Changing a minibinder against an archaeal ferredoxin domain

The target, a (2Fe-2S) ferredoxin domain-containing protein from Archaeoglobi: MRIGIKYCGGCNESYKREMIEEILKRELKNCQFFYSNNADLIVCISGCKKGCAAEKVSGNFVHFDEWVGEDKVLTKIKAKLSELLRS

The starting binder, 75 residues long: DYLARLAALRDLVENSKISPSFRREILNQMDKNERTMRKIMAVPPGSKERRRLERKFRRQNARLVRLLDRFIAAQ

In silico complex, binder last:
Amino acid sequence: MRIGIKYCGGCNESYKREMIEEILKRELKNCQFFYSNNADLIVCISGCKKGCAAEKVSGNFVHFDEWVGEDKVLTKIKAKLSELLRS
Amino acid sequence: DYLARLAALRDLVENSKISPSFRREILNQMDKNERTMRKIMAVPPGSKERRRLERKFRRQNARLVRLLDRFIAAQ
């Protein structure tokens, strides 16, 4: 499965966004990761509540704009991947 | 594609801390769904056999999704 990582470019970061990417790469070893909007799932990671990384994203995506802890990161991904099995 | 989505979820299930019996139940259903999908891919589009397998797959996928809803809630 192809996973696109998208950061916003201009936010003052309120948390280390790279922690989310690291968790996903660790737990999803059979996925390919790209810095691209051309993927099966886009993971939008904003540094602040402006949510800039999710702007104009179409298709299947999840959005993070704050640090929610590892368990909630994984729960959100599990929920989205389960949703994708329905379609 | 479906098999790629299934493989990603299989990783999350295998790495989870749910009971061994519940993990086995989910993984067994994933195996059933994968086998049926591979059979679908091996028959001509539009054939009676493909339509039969697709109906079977829809039931299997509904079961898997219900198991995954329980999996997500177990956190």

The site comprises the target's C-terminal helix, including K78, L81, S82, L84, L85 and R86, along with M1 and the stretch from E27 to C31. The binder meets it with helices 1 and 3. All structures and binding outcomes here are predicted, and none has been measured. Each design is made from and compared with the template, the best design so far.

1. Q: What does A8I do in helix 1? A: It is predicted to diminish binding sharply, so the starting binder remains the template. A8 just grazes target M1, L28, C31 and L81, and with isoleucine no reliable pose emerges. The space among these residues may be too tight for a branched side chain.

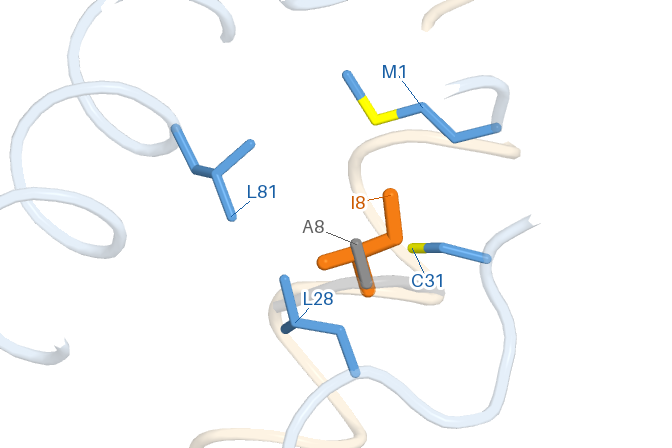
A8I beside target M1, L28, C31 and L81, with the old side chain in gray, the new one in orange and target residues in blue. Dashes in these pictures mark polar contacts in a single prediction; the description keeps to bonds found in a majority of the models.

2. Q: How does N61F/L68A/F71M fare in helix 3? A: It ranks far lower and is dropped. In the template, N61 hydrogen-bonds to the backbone of target L85, while L68 rests on target S82 and F71 on target K78. Phenylalanine cannot make that bond and alanine shortens the reach, but without a dependable pose no single change can be blamed.

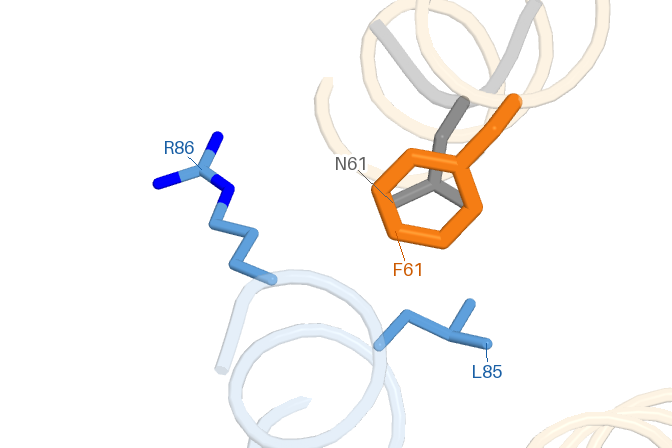
N61F with target L85 and R86.

3. Q: What comes of V65M in helix 3? A: It outperforms the template in silico and replaces it. Valine touches only target R86, whereas methionine also reaches target L85, and binder L6 now settles against L85 too. The longer, flexible side chain probably helps bury that leucine.

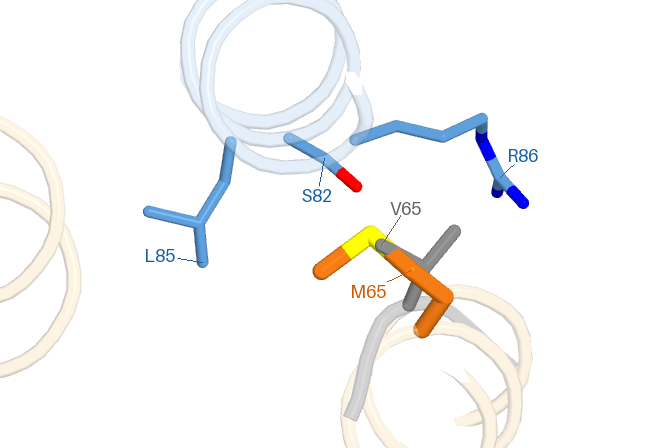
V65M with target S82, L85 and R86.

4. Q: What about N15D/L64A/F71N? A: Predicted affinity is much lower, and the template stays. N15 had bonded to the backbone of target E27, L64 had brushed target L85, and F71 had covered target K78. The new complex is too uncertain to read, though an acid beside E27 and the loss of nonpolar surface are both plausible costs.

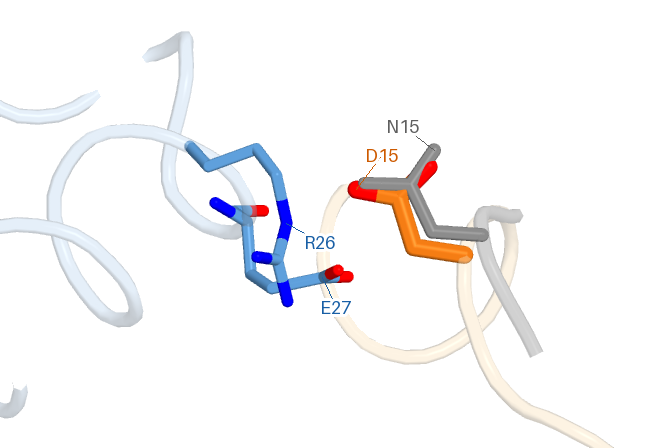
N15D, laid onto the template's pose, with target R26 and E27.

5. Q: How does R5K/L9K/I72R compare? A: It underperforms badly in silico, yields no trustworthy pose and is set aside. The template's R5 lies against target L84 and bonds to its backbone, L9 meets target L81 and L85, and I72 meets target K78 and A79. Positive charges among leucines or next to K78 could be unfavorable, but the effects cannot be separated.

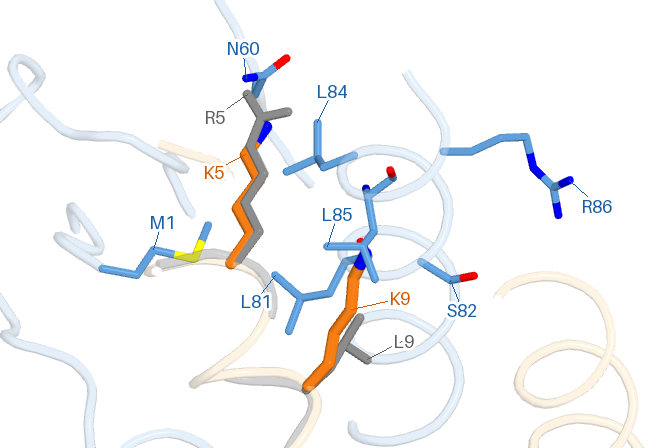
L9K and R5K, laid onto the template's pose, near target M1, L81, L84 and L85.

6. Q: What follows from R5F/I72L/Q75F? A: The combination is predicted to be strongly deleterious and is not kept. It removes the side chains that hydrogen-bond to the target's L84 backbone (R5) and to its K78 (Q75, in the binder's tail), and reshapes the one lying on target K78 and A79. No credible pose shows which matters.

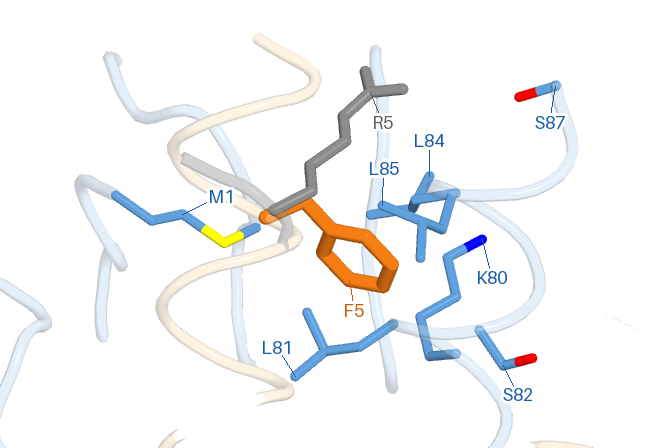
R5F, laid onto the template's pose, near target M1, L81, L84 and L85.

7. Q: What is the effect of N61E? A: The design ranks far lower, leaving the template in place. N61 bonds to the backbone of target L85, but E61 has no lasting target contact and the binder adopts another pose. An amide can donate a hydrogen bond to a backbone carbonyl, whereas a charged glutamate cannot, which may explain the result.

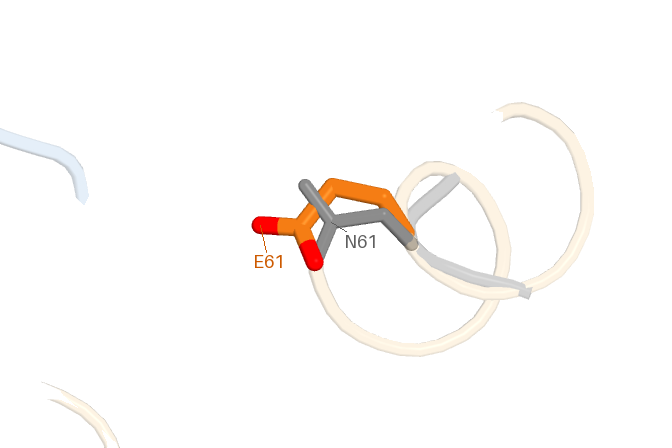
N61E, with the old binder laid onto the new pose and no target residue close enough to draw.

8. Q: How does L6R/L9M/I72N perform? A: It is predicted to diminish binding greatly and is discarded. Binder L6 and L9 had both leaned on target L85, with L9 also on L81, and I72 on target K78 and A79. Making two of these nonpolar positions polar is a possible cause, though the model settles on no clear arrangement.

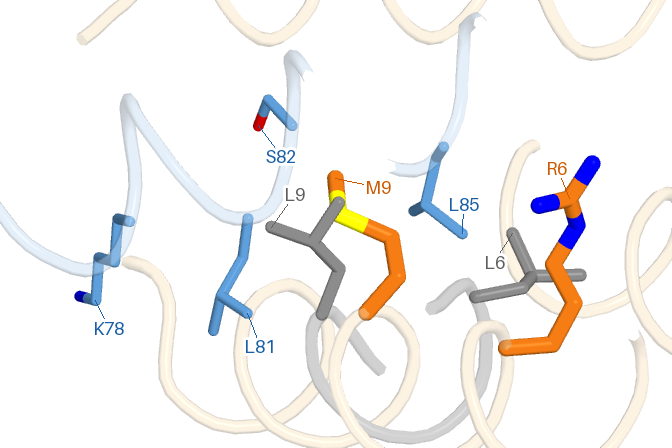
L9M and L6R near target K78, L81, S82 and L85.

9. Q: What happens with L64D in helix 3? A: Predicted affinity is far lower, so L64 stays. The leucine only skims target L85, yet with aspartate the pose changes and the position makes no stable target contact. So light a contact hardly explains the loss; L64 may also support the binder's own fold.

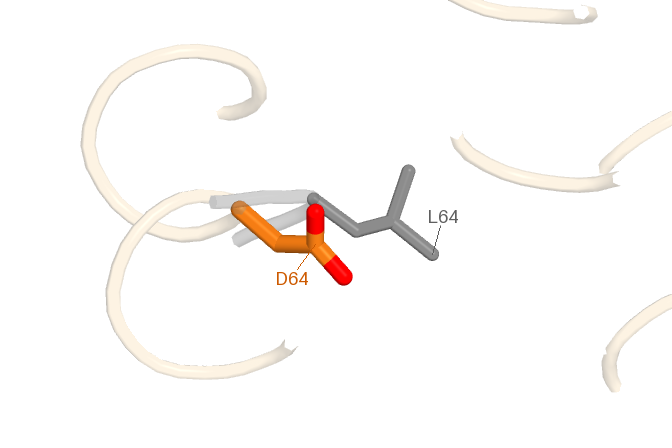
L64D, with the old binder laid onto the new pose and no target residue near enough to show.

10. Q: What does R5Y do in helix 1? A: It underperforms in silico by a wide margin and is dropped. Tyrosine lies against target M1, L84 and L85, and binder A8 gains target L81. However, arginine's bond to the target's L84 backbone disappears, and binder L12 and N15 lose their hold on target E27. The ring may lever the other end of helix 1 away.

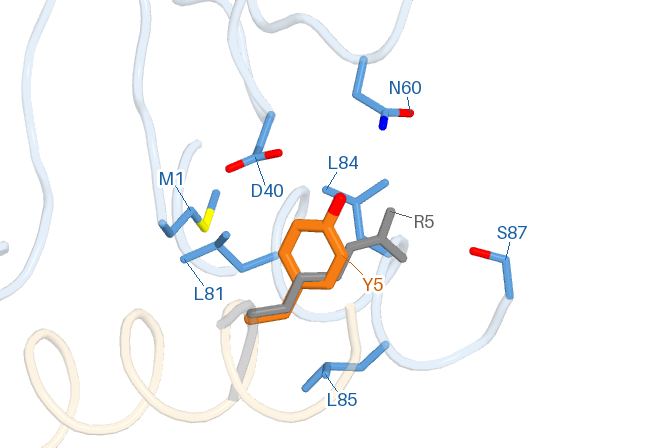
R5Y near target M1, L81, L84 and L85.

11. Q: How does R5I/L9Y/R66D fare? A: It is predicted to boost binding and becomes the template. I5 gives up the bond to the target's L84 backbone but nestles among target M1, L81, L84 and L85, and binder A8 now meets M1. Y9 keeps target L81 and L85 while adding packing and hydrogen bonds at target K78 (to its backbone) and S82. Position 66 has no steady target contact before or after. A compact nonpolar residue at 5 seems to suit this greasy patch, but no change is isolated.

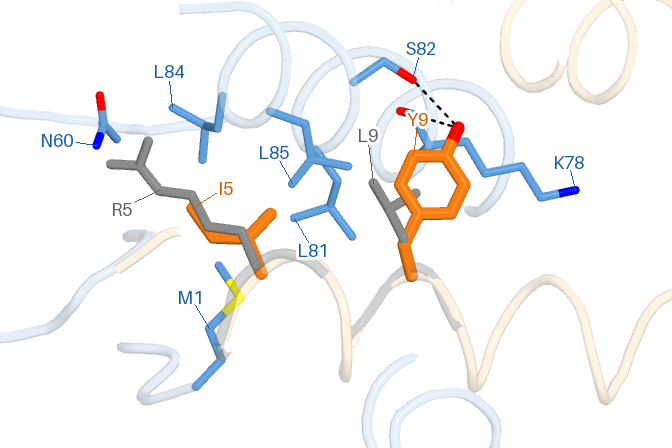
L9Y and R5I with target M1, K78, L81, S82, L84 and L85.

12. Q: What results from I5D/A8M/Y9T? A: This design ranks much lower, has no reliable pose and is not kept. It puts an acid where I5 met the target's M1 and leucines, enlarges A8 beside target M1, and removes the ring spanning target K78 to L85. Any of these could spoil the fit.

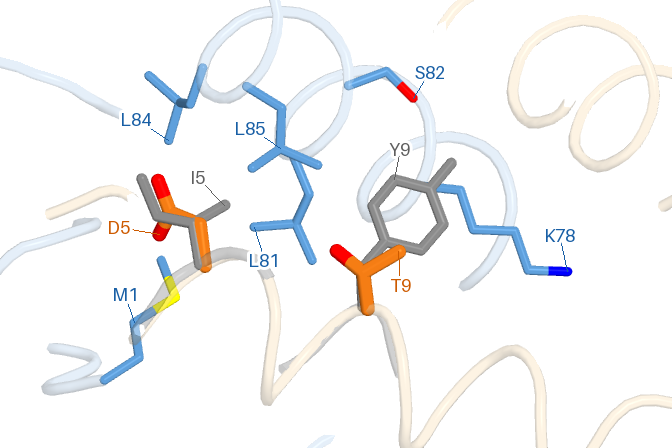
I5D and Y9T, laid onto the template's pose, near target M1, K78, L81 and L85.

13. Q: And I5Y/Y9E/L68R? A: The set is predicted to be highly deleterious, and the template holds. I5 and Y9 had covered target L81 and L85, while L68 lightly touched target S82 and L85. The pose is unresolved, but tyrosine at 5 has already fared poorly alone, and the new charges would border nonpolar surface.

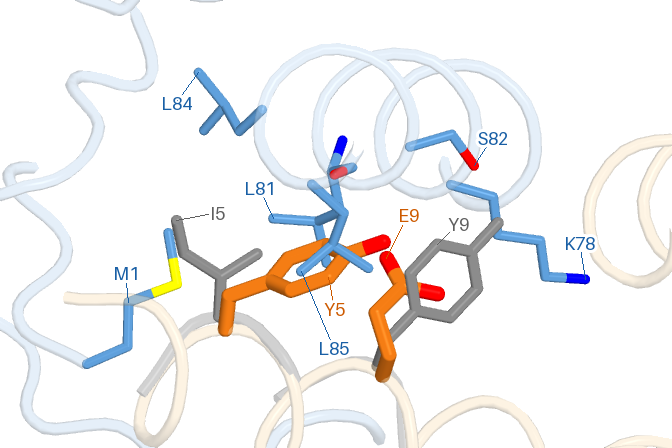
I5Y and Y9E, laid onto the template's pose, near target M1, L81, S82 and L85.

14. Q: What does N61Q do? A: It is predicted to be neutral, so the template keeps N61. Glutamine makes the same bond to the backbone of target L85. Since glutamate has a similar length and ranked far lower, the amide appears to matter more than the reach.

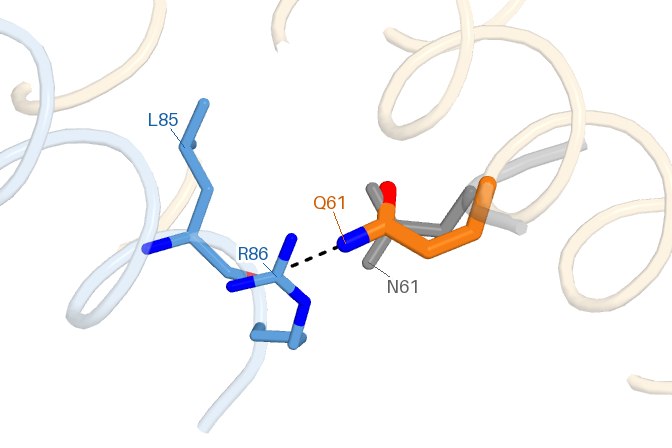
N61Q with target L85 and R86.

15. Q: How does A4P/Y9L/N61Q compare? A: Predicted affinity is higher, and this is the new template. P4 touches target M1 as alanine did, L9 keeps target L81 and L85 but loses tyrosine's hydrogen bonds, and Q61 retains the bond to the target's L85 backbone. Binder M65 shifts from target L85 to S82, and A8 leaves target M1. The contacts do not explain the gain. N61Q alone was neutral, which suggests a role for the others; proline can sit comfortably in a helix's first turn.

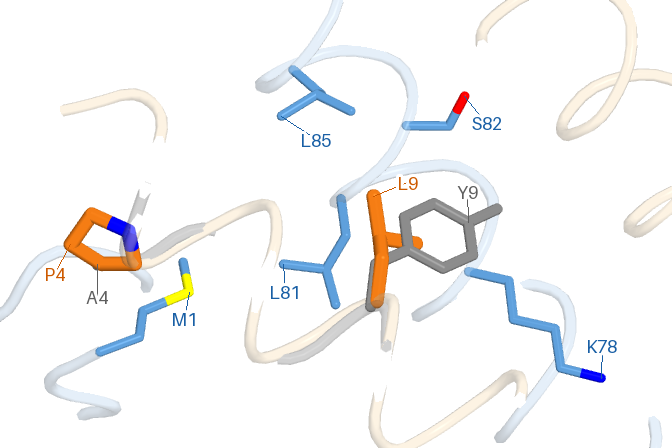
Y9L and A4P with target M1, K78, L81, S82 and L85.

16. Q: What comes of M65Q? A: It ranks about level with the template, which keeps M65. Methionine rests on target S82 and R86; glutamine still lies along R86 and hydrogen-bonds to both, including the S82 backbone. These bonds may only repay the cost of taking a polar group out of water.

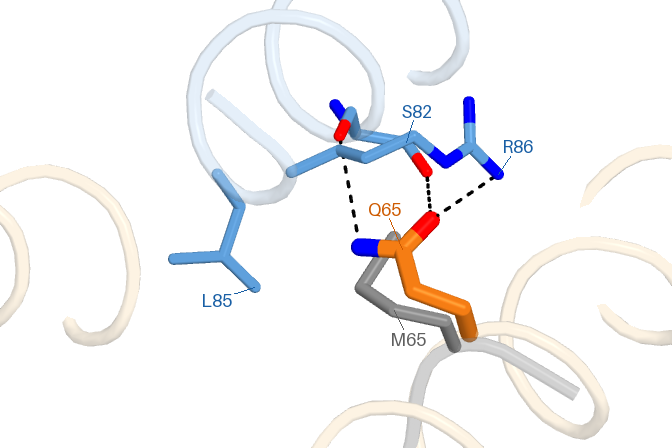
M65Q with target S82, L85 and R86.

17. Q: What is the effect of I72W in helix 3? A: It is predicted to diminish binding substantially, so I72 stays. Tryptophan keeps the contact with target K78 and adds packing and a hydrogen bond at target S82, while binder M65 moves from S82 to target L85. These contacts do not account for the drop, although the large ring might crowd the helices.

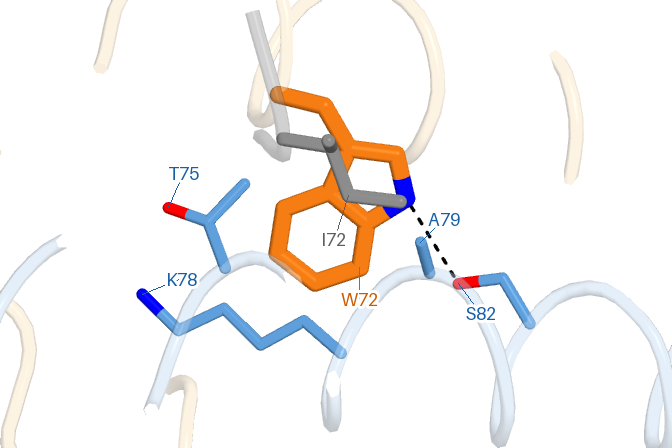
I72W with target T75, K78, A79 and S82.

18. Q: How does L6D perform in helix 1? A: It ranks far lower and is discarded. L6 lies against target L85, and with aspartate no convincing pose is found. A short, charged side chain is probably a poor cover for that leucine.

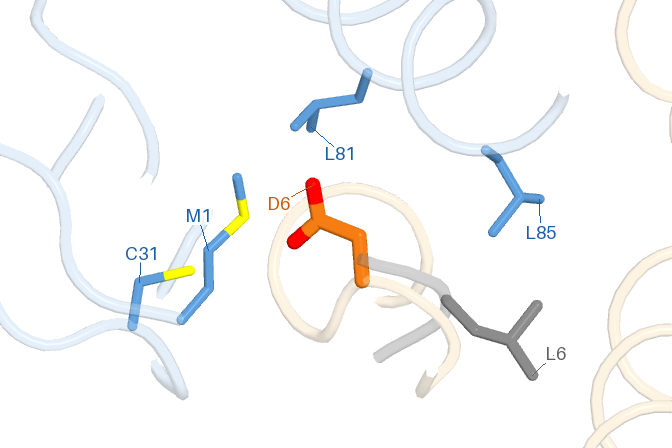
L6D, laid onto the template's pose, near target M1, C31, L81 and L85.

19. Q: What does D11S do in helix 1? A: Predicted affinity is essentially unchanged, and the template keeps D11. Aspartate touches target L28 and N30 and bonds to both the side chain and backbone of N30, while serine merely brushes target E27 and N30. The backbone of binder A7 picks up a bond to N30, which may compensate.

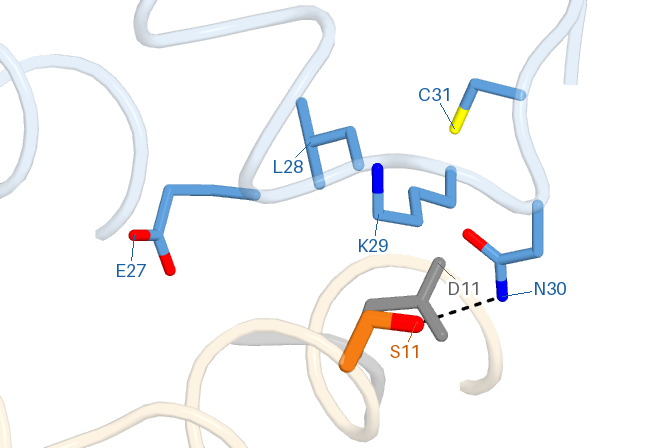
D11S with target E27, L28, K29, N30 and C31.

The best design overall is design 15, which carries A4P/R5I/N61Q/V65M/R66D relative to the start. It ranks far higher than the starting binder, and its interface is predicted with confidence.

Its sequence: DYLPILAALRDLVENSKISPSFRREILNQMDKNERTMRKIMAVPPGSKERRRLERKFRRQQARLMDLLDRFIAAQ

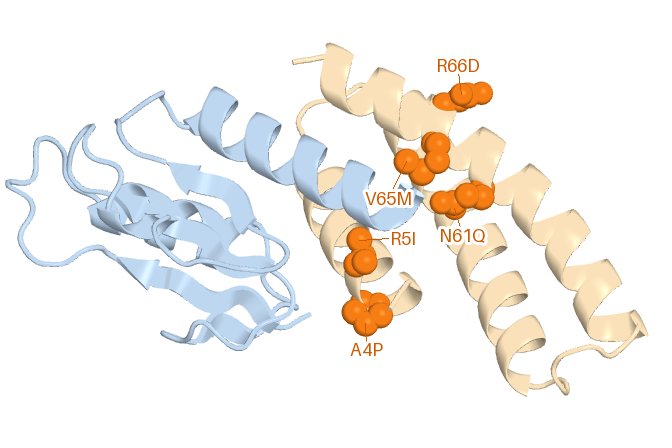
The final complex, with the target in pale blue, the binder in pale orange and the side chains that differ from the start as orange spheres.

What does this target want from a binder? The predictions favor nonpolar cover for the target's M1, L81, L84 and L85, supplied by binder Y2, P4, I5, L6 and L9. Tyrosine is also accommodated at 9, while position 8 seems best left small. On helix 3, they favor an amide at 61 for the target's L85 backbone, leucine at 64, and a long, uncharged side chain at 65, either methionine or glutamine.

Around this core, binder L12, F71 and I72 lie on target K78, N15 bonds to the backbone of target E27, Q75 bonds to target T75, and D69 forms a salt bridge with target R86, though the need for these contacts is not tested individually. Position 11, facing target N30, accepts aspartate or serine.

The predictions argue against acids at binder positions 6, 61 and 64, isoleucine at 8, tyrosine at 5 and tryptophan at 72. They favor side chains that fit the space and preserve the pose, since added contacts or hydrogen bonds do not by themselves raise predicted affinity.